# Minibinder design against a PH domain-containing protein

Target, a PH domain-containing protein: MIPTPLHEAPATDSVLLSFDGRVLEVFGYVDAARYHIWEEPRLEFRPGRSRRLTITTKHGRRHSILYDPHRLVGLQALADRLARSRPEGSER

Starting minibinder: MIARLLLENKRRFFRRSLPEIRRGGPEREDLKRMFKRVRRFILKQAAKEGVAEEIAREMREDFREFFGEDL

Modelled complex:
């Protein structure tokens, strides 16, 4: 099995998301969670006033965090990496 | 003292993860990697606050406590 590179993306100076191809990790001063890829975690970035992303799984786990606008590109790259790593792929 | 809050949350998380660490195998290795990632993140904040040396020392002690190994 070829090792998958780690992808790290801070949401703020105090909140870090990371994904190693198997597990998405969220860590901050009140946040600490691990989501395995088979839970199909997704990052959703809502348009509008709020700079919030939401992590959801296929069974309804939800976790919302704030993010700094200048970090969006890195967070979007992590979201794309999660989508490419899902076991079933996207529906059409 | 954001660095201190981050360290305390890290300790809480790894304390709760002790059963997985004790089982060994891939989960233990994943948790060691997570510890090191989170450590780097905390040290960036600790450096901004001028407490990097103190916080780094505590995390070396924590690693030995949780994993029985030197960092």
């Amino acid at each position: 099995m070829i090792p998958t590179p780690l992808h790290e993306a801070p949401a703020t100076d105090s909140v870090l998301l990371s994904f190693d191809g198997r597990v998405l990790e969220v860590f901050g001063y009140v946040d600490a969670a691990r989501y395995h890829i088979w839970e199909e975690p997704r990052l959703e970035f809502r348009p509008g006033r709020s700079r919030r992303l939401t992590i959801t799984t296929k069974h309804g786990r939800r976790h919302s965090i704030l993010y700094d606008p200048h970090r969006l590109v890195g967070l979007q790259a992590l979201a794309d990496r999660l989508a490419r790593s899902r076991p079933e792929g996207s529906e059409r | 003292m954001i660095a201190r809050l981050l360290l305390e949350n890290k300790r809480r998380f790894f304390r709760r993860s002790l059963p997985e660490i004790r089982r060994g195998g891939p989960e233990r290795e994943d948790l060691k990697r997570m510890f090191k990632r989170v450590r780097r993140f905390i040290l960036k904040q600790a450096a901004k606050e001028g407490v990097a040396e103190e916080i780094a020392r505590e995390m070396r002690e924590d690693f030995r406590e949780f994993f029985g190994e030197d960092l």

All structures and binding effects described here were predicted computationally, and none is an experimental finding.

## Helix 2 and its neighbours

The first mutant combined R16L, L31Y and R37H. Binder Arg16 had grazed target Ala32, Leu31 had rested against target Arg34, and Arg37 had touched target Leu6 and paired with Glu25, despite Arg34's nearby positive charge. Prediction placed the mutant far below the running best, the starting design. No reliable complex emerged. Histidine, shorter and mostly uncharged, may have lost the salt bridge, but no edit was isolated.

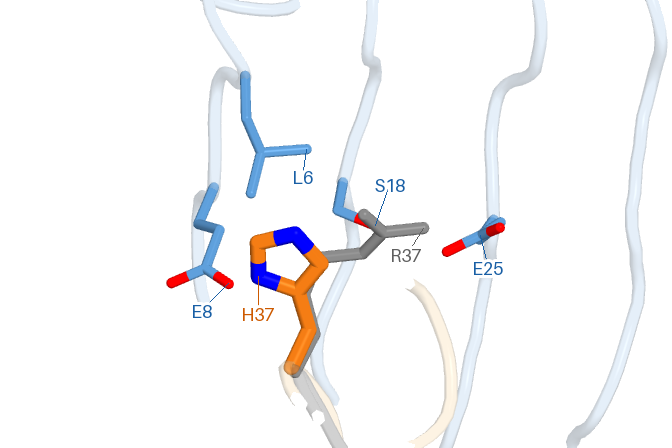
R37H laid onto the earlier design's pose near target Leu6 and Glu25, with the old side chain gray, the new one orange and target residues blue. Each close-up shows one of several predicted models, with close polar atoms joined by dashes; the text counts only contacts that most of the models share.

Next came I2S and F41M. Binder Ile2 had only brushed target Ser14, while Phe41 had lain against target Ser14, Val15, Leu16 and Phe27. The pair was annotated as probably a much worse binder. Its placement was uncertain; flexible methionine may have replaced the broad aromatic ring poorly.

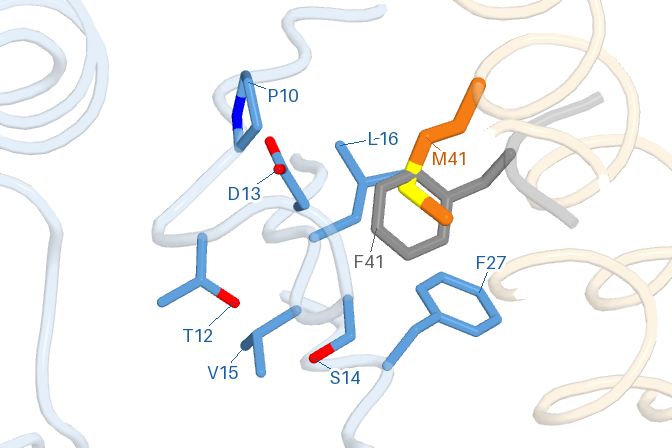
F41M beside target Ser14, Val15, Leu16 and Phe27.

D30W, R37M and K48Y altered binder Asp30, which had paired with target Arg22 and Arg34, Arg37, the partner of target Glu25, and Lys48, which had skimmed target Asp13. Our model estimated that they greatly diminished binding. It could not dock the mutant convincingly, perhaps because of tryptophan's bulk or the missing charge at binder position 37.

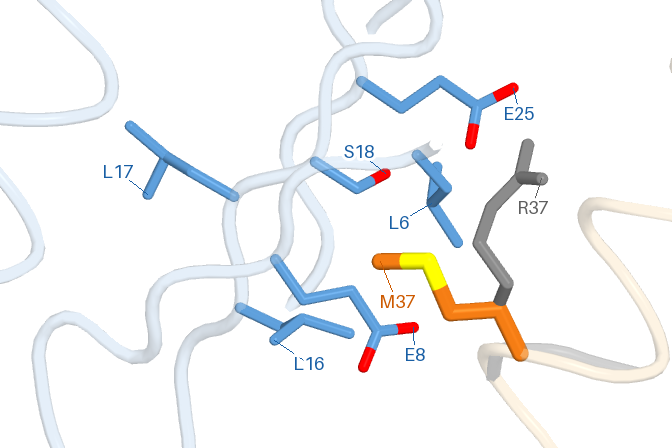
R37M laid onto the earlier design's pose near target Leu6 and Glu25.

D30E and R40Q lengthened binder Asp30, between target Arg22 and Arg34, and neutralized Arg40, which had paired with target Glu8. They likely made a far looser binder than the running best. With no dependable structure, the two effects could not be separated.

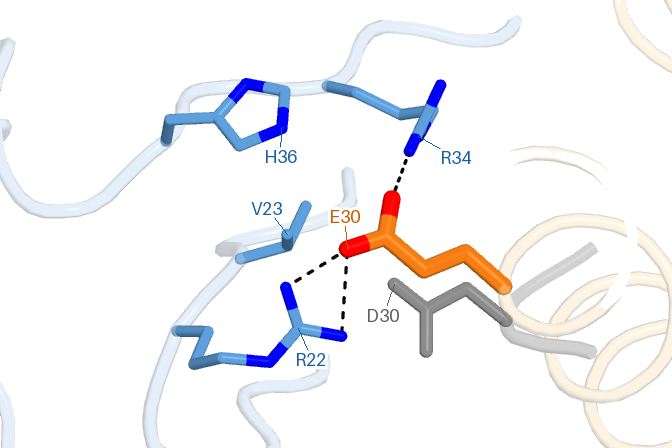
D30E near target Arg22 and Arg34.

## The target's Gly28 loop and Arg34 strand

N9S, P26E and D30S came together. On helix 1, binder Asn9 had hydrogen-bonded to the backbone of target Gly28 and Asp31 and touched Tyr29 and Val30. On helix 2, Pro26 had no lasting contact, and Asp30 had bridged target Arg22 and Arg34. With these edits applied, predicted binding went up, and the mutant became the running best.

Binder Ser9 kept the bond to target Gly28 and touched Phe27 and Tyr29. Binder Glu26 took over the salt bridge to target Arg22, and Ser30 hydrogen-bonded to Arg34. Elsewhere, binder Leu6 reached target Ser14, and Arg12 bonded to target Tyr29's backbone. Moving the acid one turn along the helix may have suited the arginines better, though no single edit could be credited.

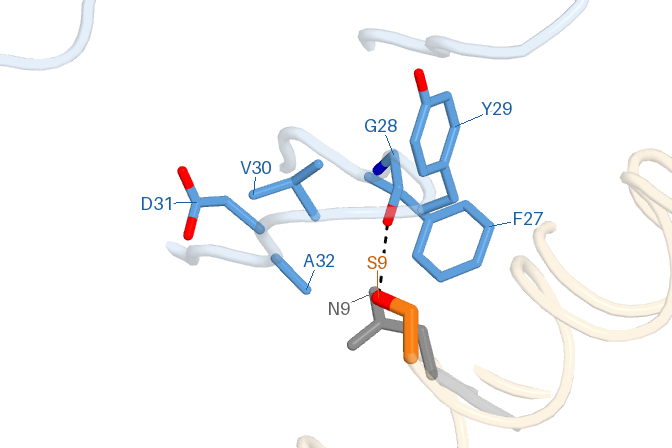
N9S beside target Phe27, Gly28, Tyr29 and Asp31.

I2K, S30D and V38Q changed binder Ile2, at the fringe of target Ser14, Ser30, bonded to target Arg34, and Val38, seated on target Phe27. The predicted direction of binding was sharply downward. No trustworthy pose resulted. A polar amide against the aromatic ring was one plausible cause, and the restored aspartate another.

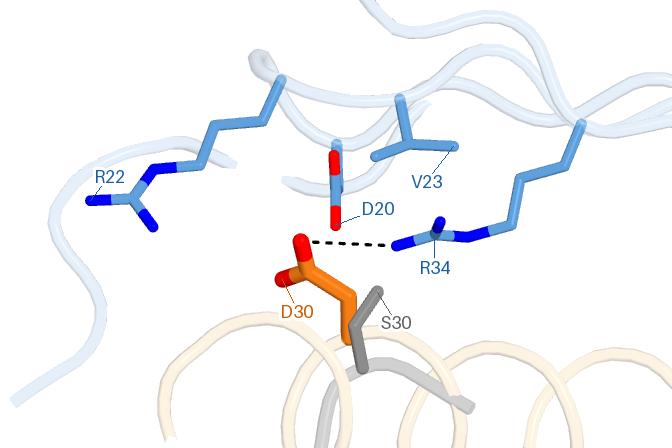
S30D near target Arg22 and Arg34.

F13I and I42V shrank binder Phe13, which had covered target Ala32 and Arg34, and Ile42, which had met target Phe27. The calculation put this mutant far beneath the running best. Its binding mode was unresolved, possibly because smaller side chains left gaps in the packing.

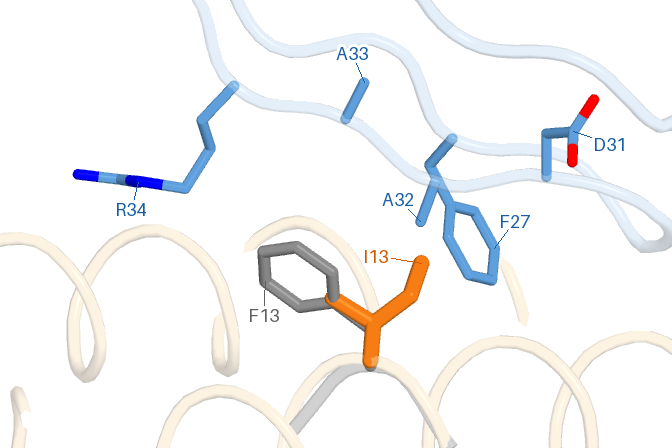
F13I laid onto the earlier design's pose near target Ala32 and Arg34.

E27K reversed the charge of binder Glu27, which had formed a salt bridge with target Arg34 and a hydrogen bond with His36. It was marked as probably a far worse binder. The model found no convincing arrangement, consistent with repulsion between lysine and the target's arginine.

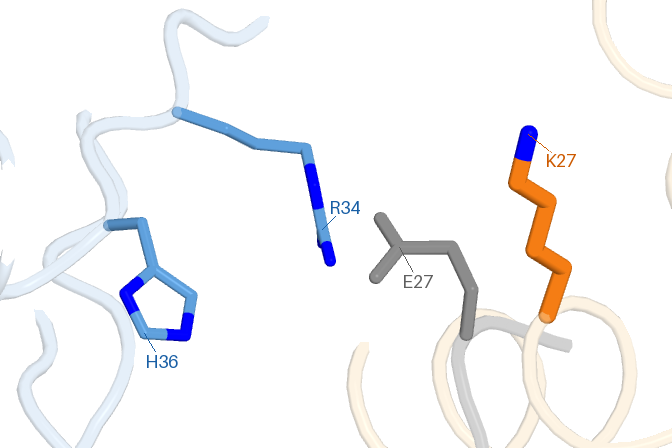
E27K beside target Arg34 and His36.

L6V and F13W shortened binder Leu6, nestled among target Ser14, Phe27, Gly28 and Tyr29, and enlarged Phe13, over target Ala32 and Arg34. Our model estimated a large loss of binding. The complex was poorly defined; valine may have fallen short, or tryptophan may have crowded the strand.

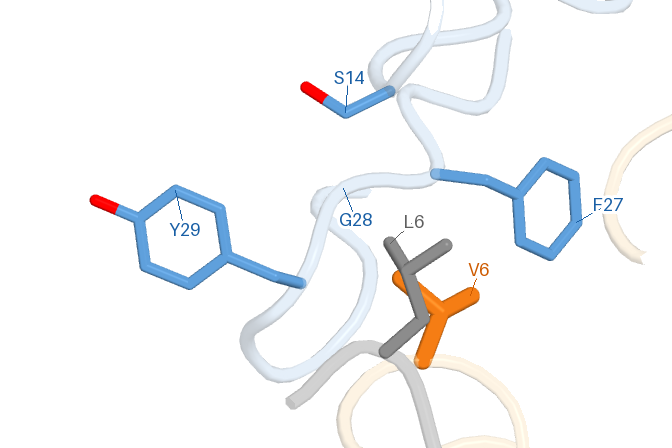
L6V among target Ser14, Phe27, Gly28 and Tyr29.

## Around target Tyr29 and Phe27

L5R replaced binder Leu5, which had leaned on target Tyr29. It was predicted to make a tighter binder and became the running best. Arg5 touched the same tyrosine. Arginine can stack on aromatic rings, but the unchanged contacts did not explain the gain.

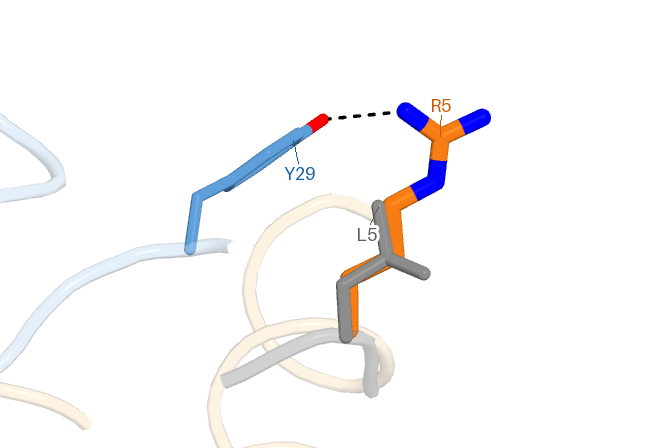
L5R beside target Tyr29.

R5L, E26P and S30D reverted binder Arg5, on target Tyr29, Glu26, by now only just reaching target Arg22, and Ser30, bonded to target Arg34. With these applied, computed binding fell steeply. No credible pose remained. Leucine had been tolerated alongside Glu26 and Ser30, so undoing that pair was the likelier cause.

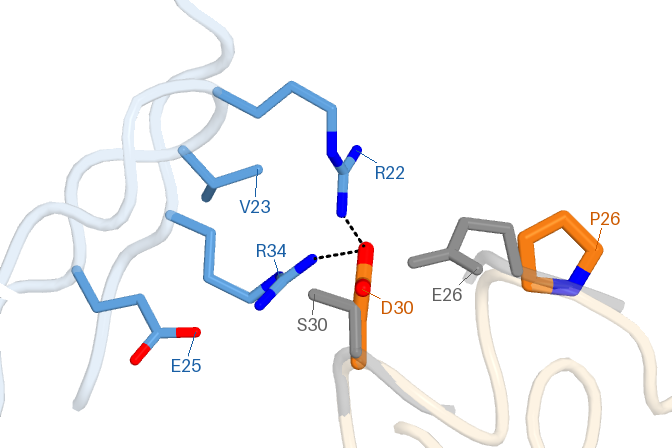
S30D and E26P near target Arg22 and Arg34.

R5L and S9N reverted only helix 1, where binder Arg5 had touched target Tyr29, and Ser9 had bonded to target Gly28 and touched Phe27 and Tyr29. Predicted binding moved upward, making this the running best.

Binder Leu5 stayed on target Tyr29, while Asn9 again bonded to the backbone of target Gly28 and Asp31 and touched Tyr29 and Val30. Binder Glu26 regained its salt bridge with target Arg22. Lost were the contacts of binder Leu6 with target Ser14, binder Arg16 with target Ala32's backbone, and binder Glu27 with target Arg22. This mutant differed from the earlier N9S, P26E, D30S design only at position 9, suggesting that asparagine's longer amide gripped the loop better.

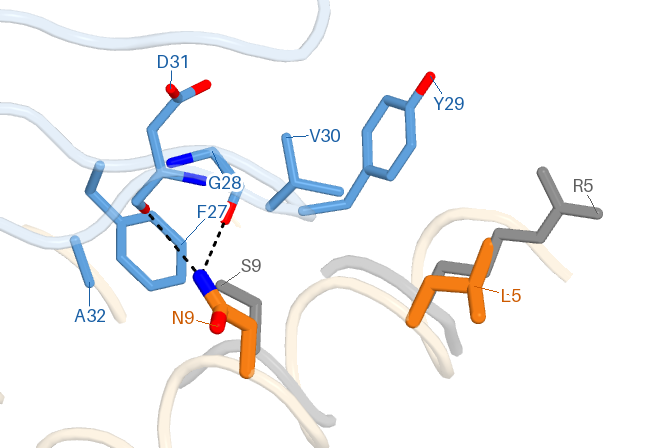
S9N and R5L beside target Gly28, Tyr29, Val30 and Asp31.

N9S and V38I shortened binder Asn9, bonded to target Gly28 and Asp31, and enlarged Val38, on target Phe27. Prediction placed the mutant below the running best. Ser9 kept the Gly28 bond but lost the one to Asp31, and Ile38 still met Phe27. Binder Leu6 and Phe41 gained target Ser14 and Asp13 respectively, while binder Glu27 lost target His36. The missing hydrogen bonds probably mattered, though isoleucine's share was unknown.

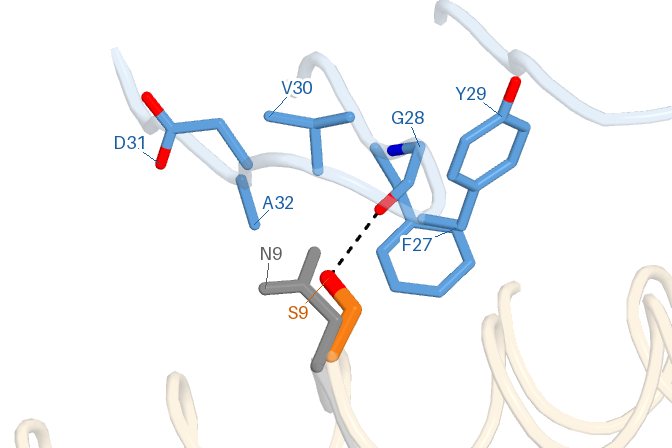
N9S near target Phe27, Gly28, Tyr29 and Asp31.

I2K altered binder Ile2, which had hardly reached target Ser14. It was annotated as probably neutral and was not kept. Lys2 lay against target Tyr29, and binder Asn9 added a bond to that residue's backbone. This peripheral position seemed tolerant, shifting suspicion for the earlier I2K mutant toward S30D and V38Q.

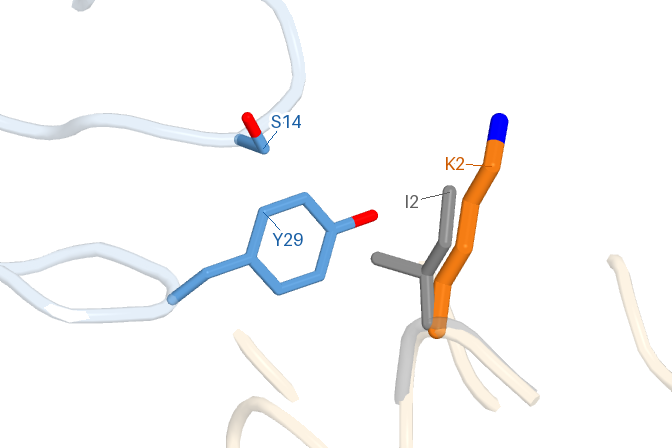
I2K near target Ser14 and Tyr29.

K10E reversed the charge of binder Lys10, which had rested on target Phe27. Our model estimated little change in binding, and the running best stood. Glu10 kept that contact and binder Asn9 also reached the ring, while binder Glu26 lost target Arg22. The side chain's carbon stem presumably mattered more than its charge.

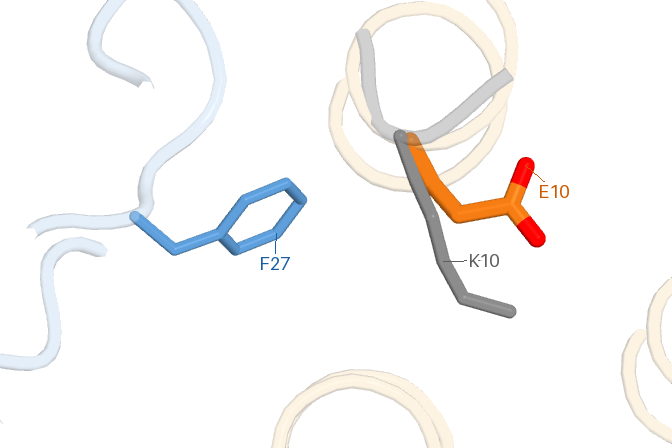
K10E beside target Phe27.

## Target Arg34 and His36

E27Q neutralized binder Glu27, the partner of target Arg34 and His36. It likely made a looser binder than the running best. Gln27 held no persistent contact despite its similar size, which, together with E27K, pointed to a need for negative charge.

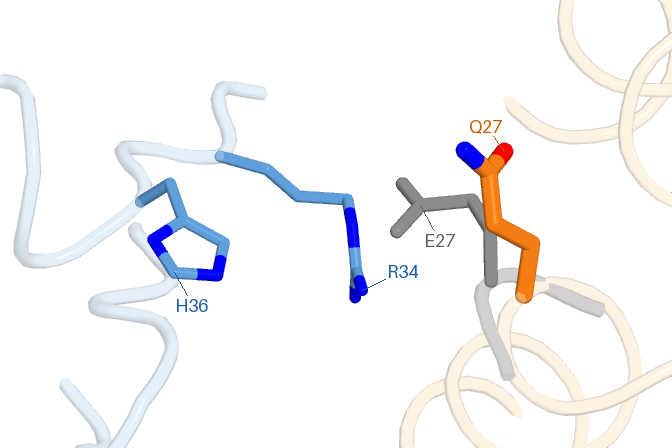
E27Q near target Arg34 and His36.

L31E put an acid in place of binder Leu31, which had lain against target Arg34. With it applied, expected binding dropped sharply. No pose could be trusted. The site probably needed nonpolar packing along the arginine, and another acid beside binder Glu27 may have been unfavorable.

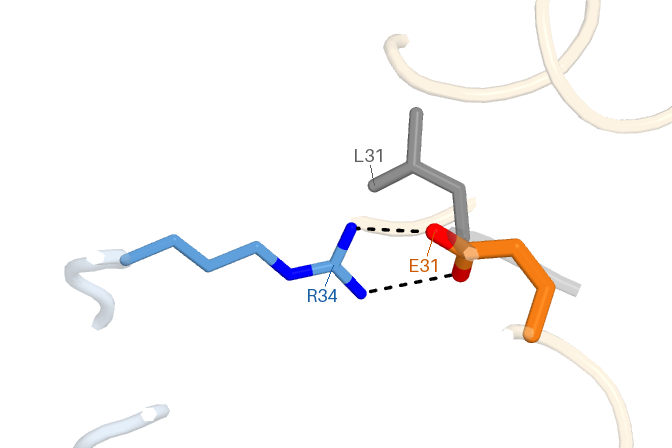
L31E beside target Arg34.

## What the target wants

The best design was the mutant made by R5L and S9N. It differed from the start only by P26E and D30S, and was predicted to bind far better, with a confidently modelled interface.

Final sequence: MIARLLLENKRRFFRRSLPEIRRGGEERESLKRMFKRVRRFILKQAAKEGVAEEIAREMREDFREFFGEDL

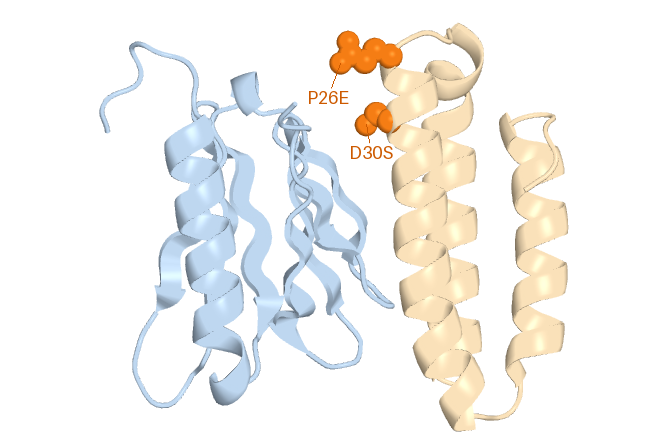
The final complex, with the target pale blue, the binder pale orange and side chains that differ from the start as orange spheres.

Around target Arg22, Arg34 and His36, the predictions favored acids at binder positions 26 and 27, a small hydroxyl at 30 and a nonpolar leucine at 31. Glu26 and Ser30 were supported as a pair, since neither was changed alone. Along the target's Gly28 loop, they favored binder Asn9 for backbone hydrogen bonds. Binder position 5 accepted leucine or arginine against target Tyr29, though arginine was never tried with Asn9, and positions 2 and 10 tolerated changes in charge.

The modelled interface also rested on binder Leu6, Val38, Phe41 and Ile42 around target Phe27, on binder Phe13 and Met34 against target Arg34, and on binder Arg37 paired with target Glu25. Met34 was never varied and the others changed only in combinations, all predicted to bind worse, so keeping them is prudent but unproven. The clearest things to avoid, according to the predictions, were removing or reversing the charge of binder Glu27 and putting an acid at binder position 31.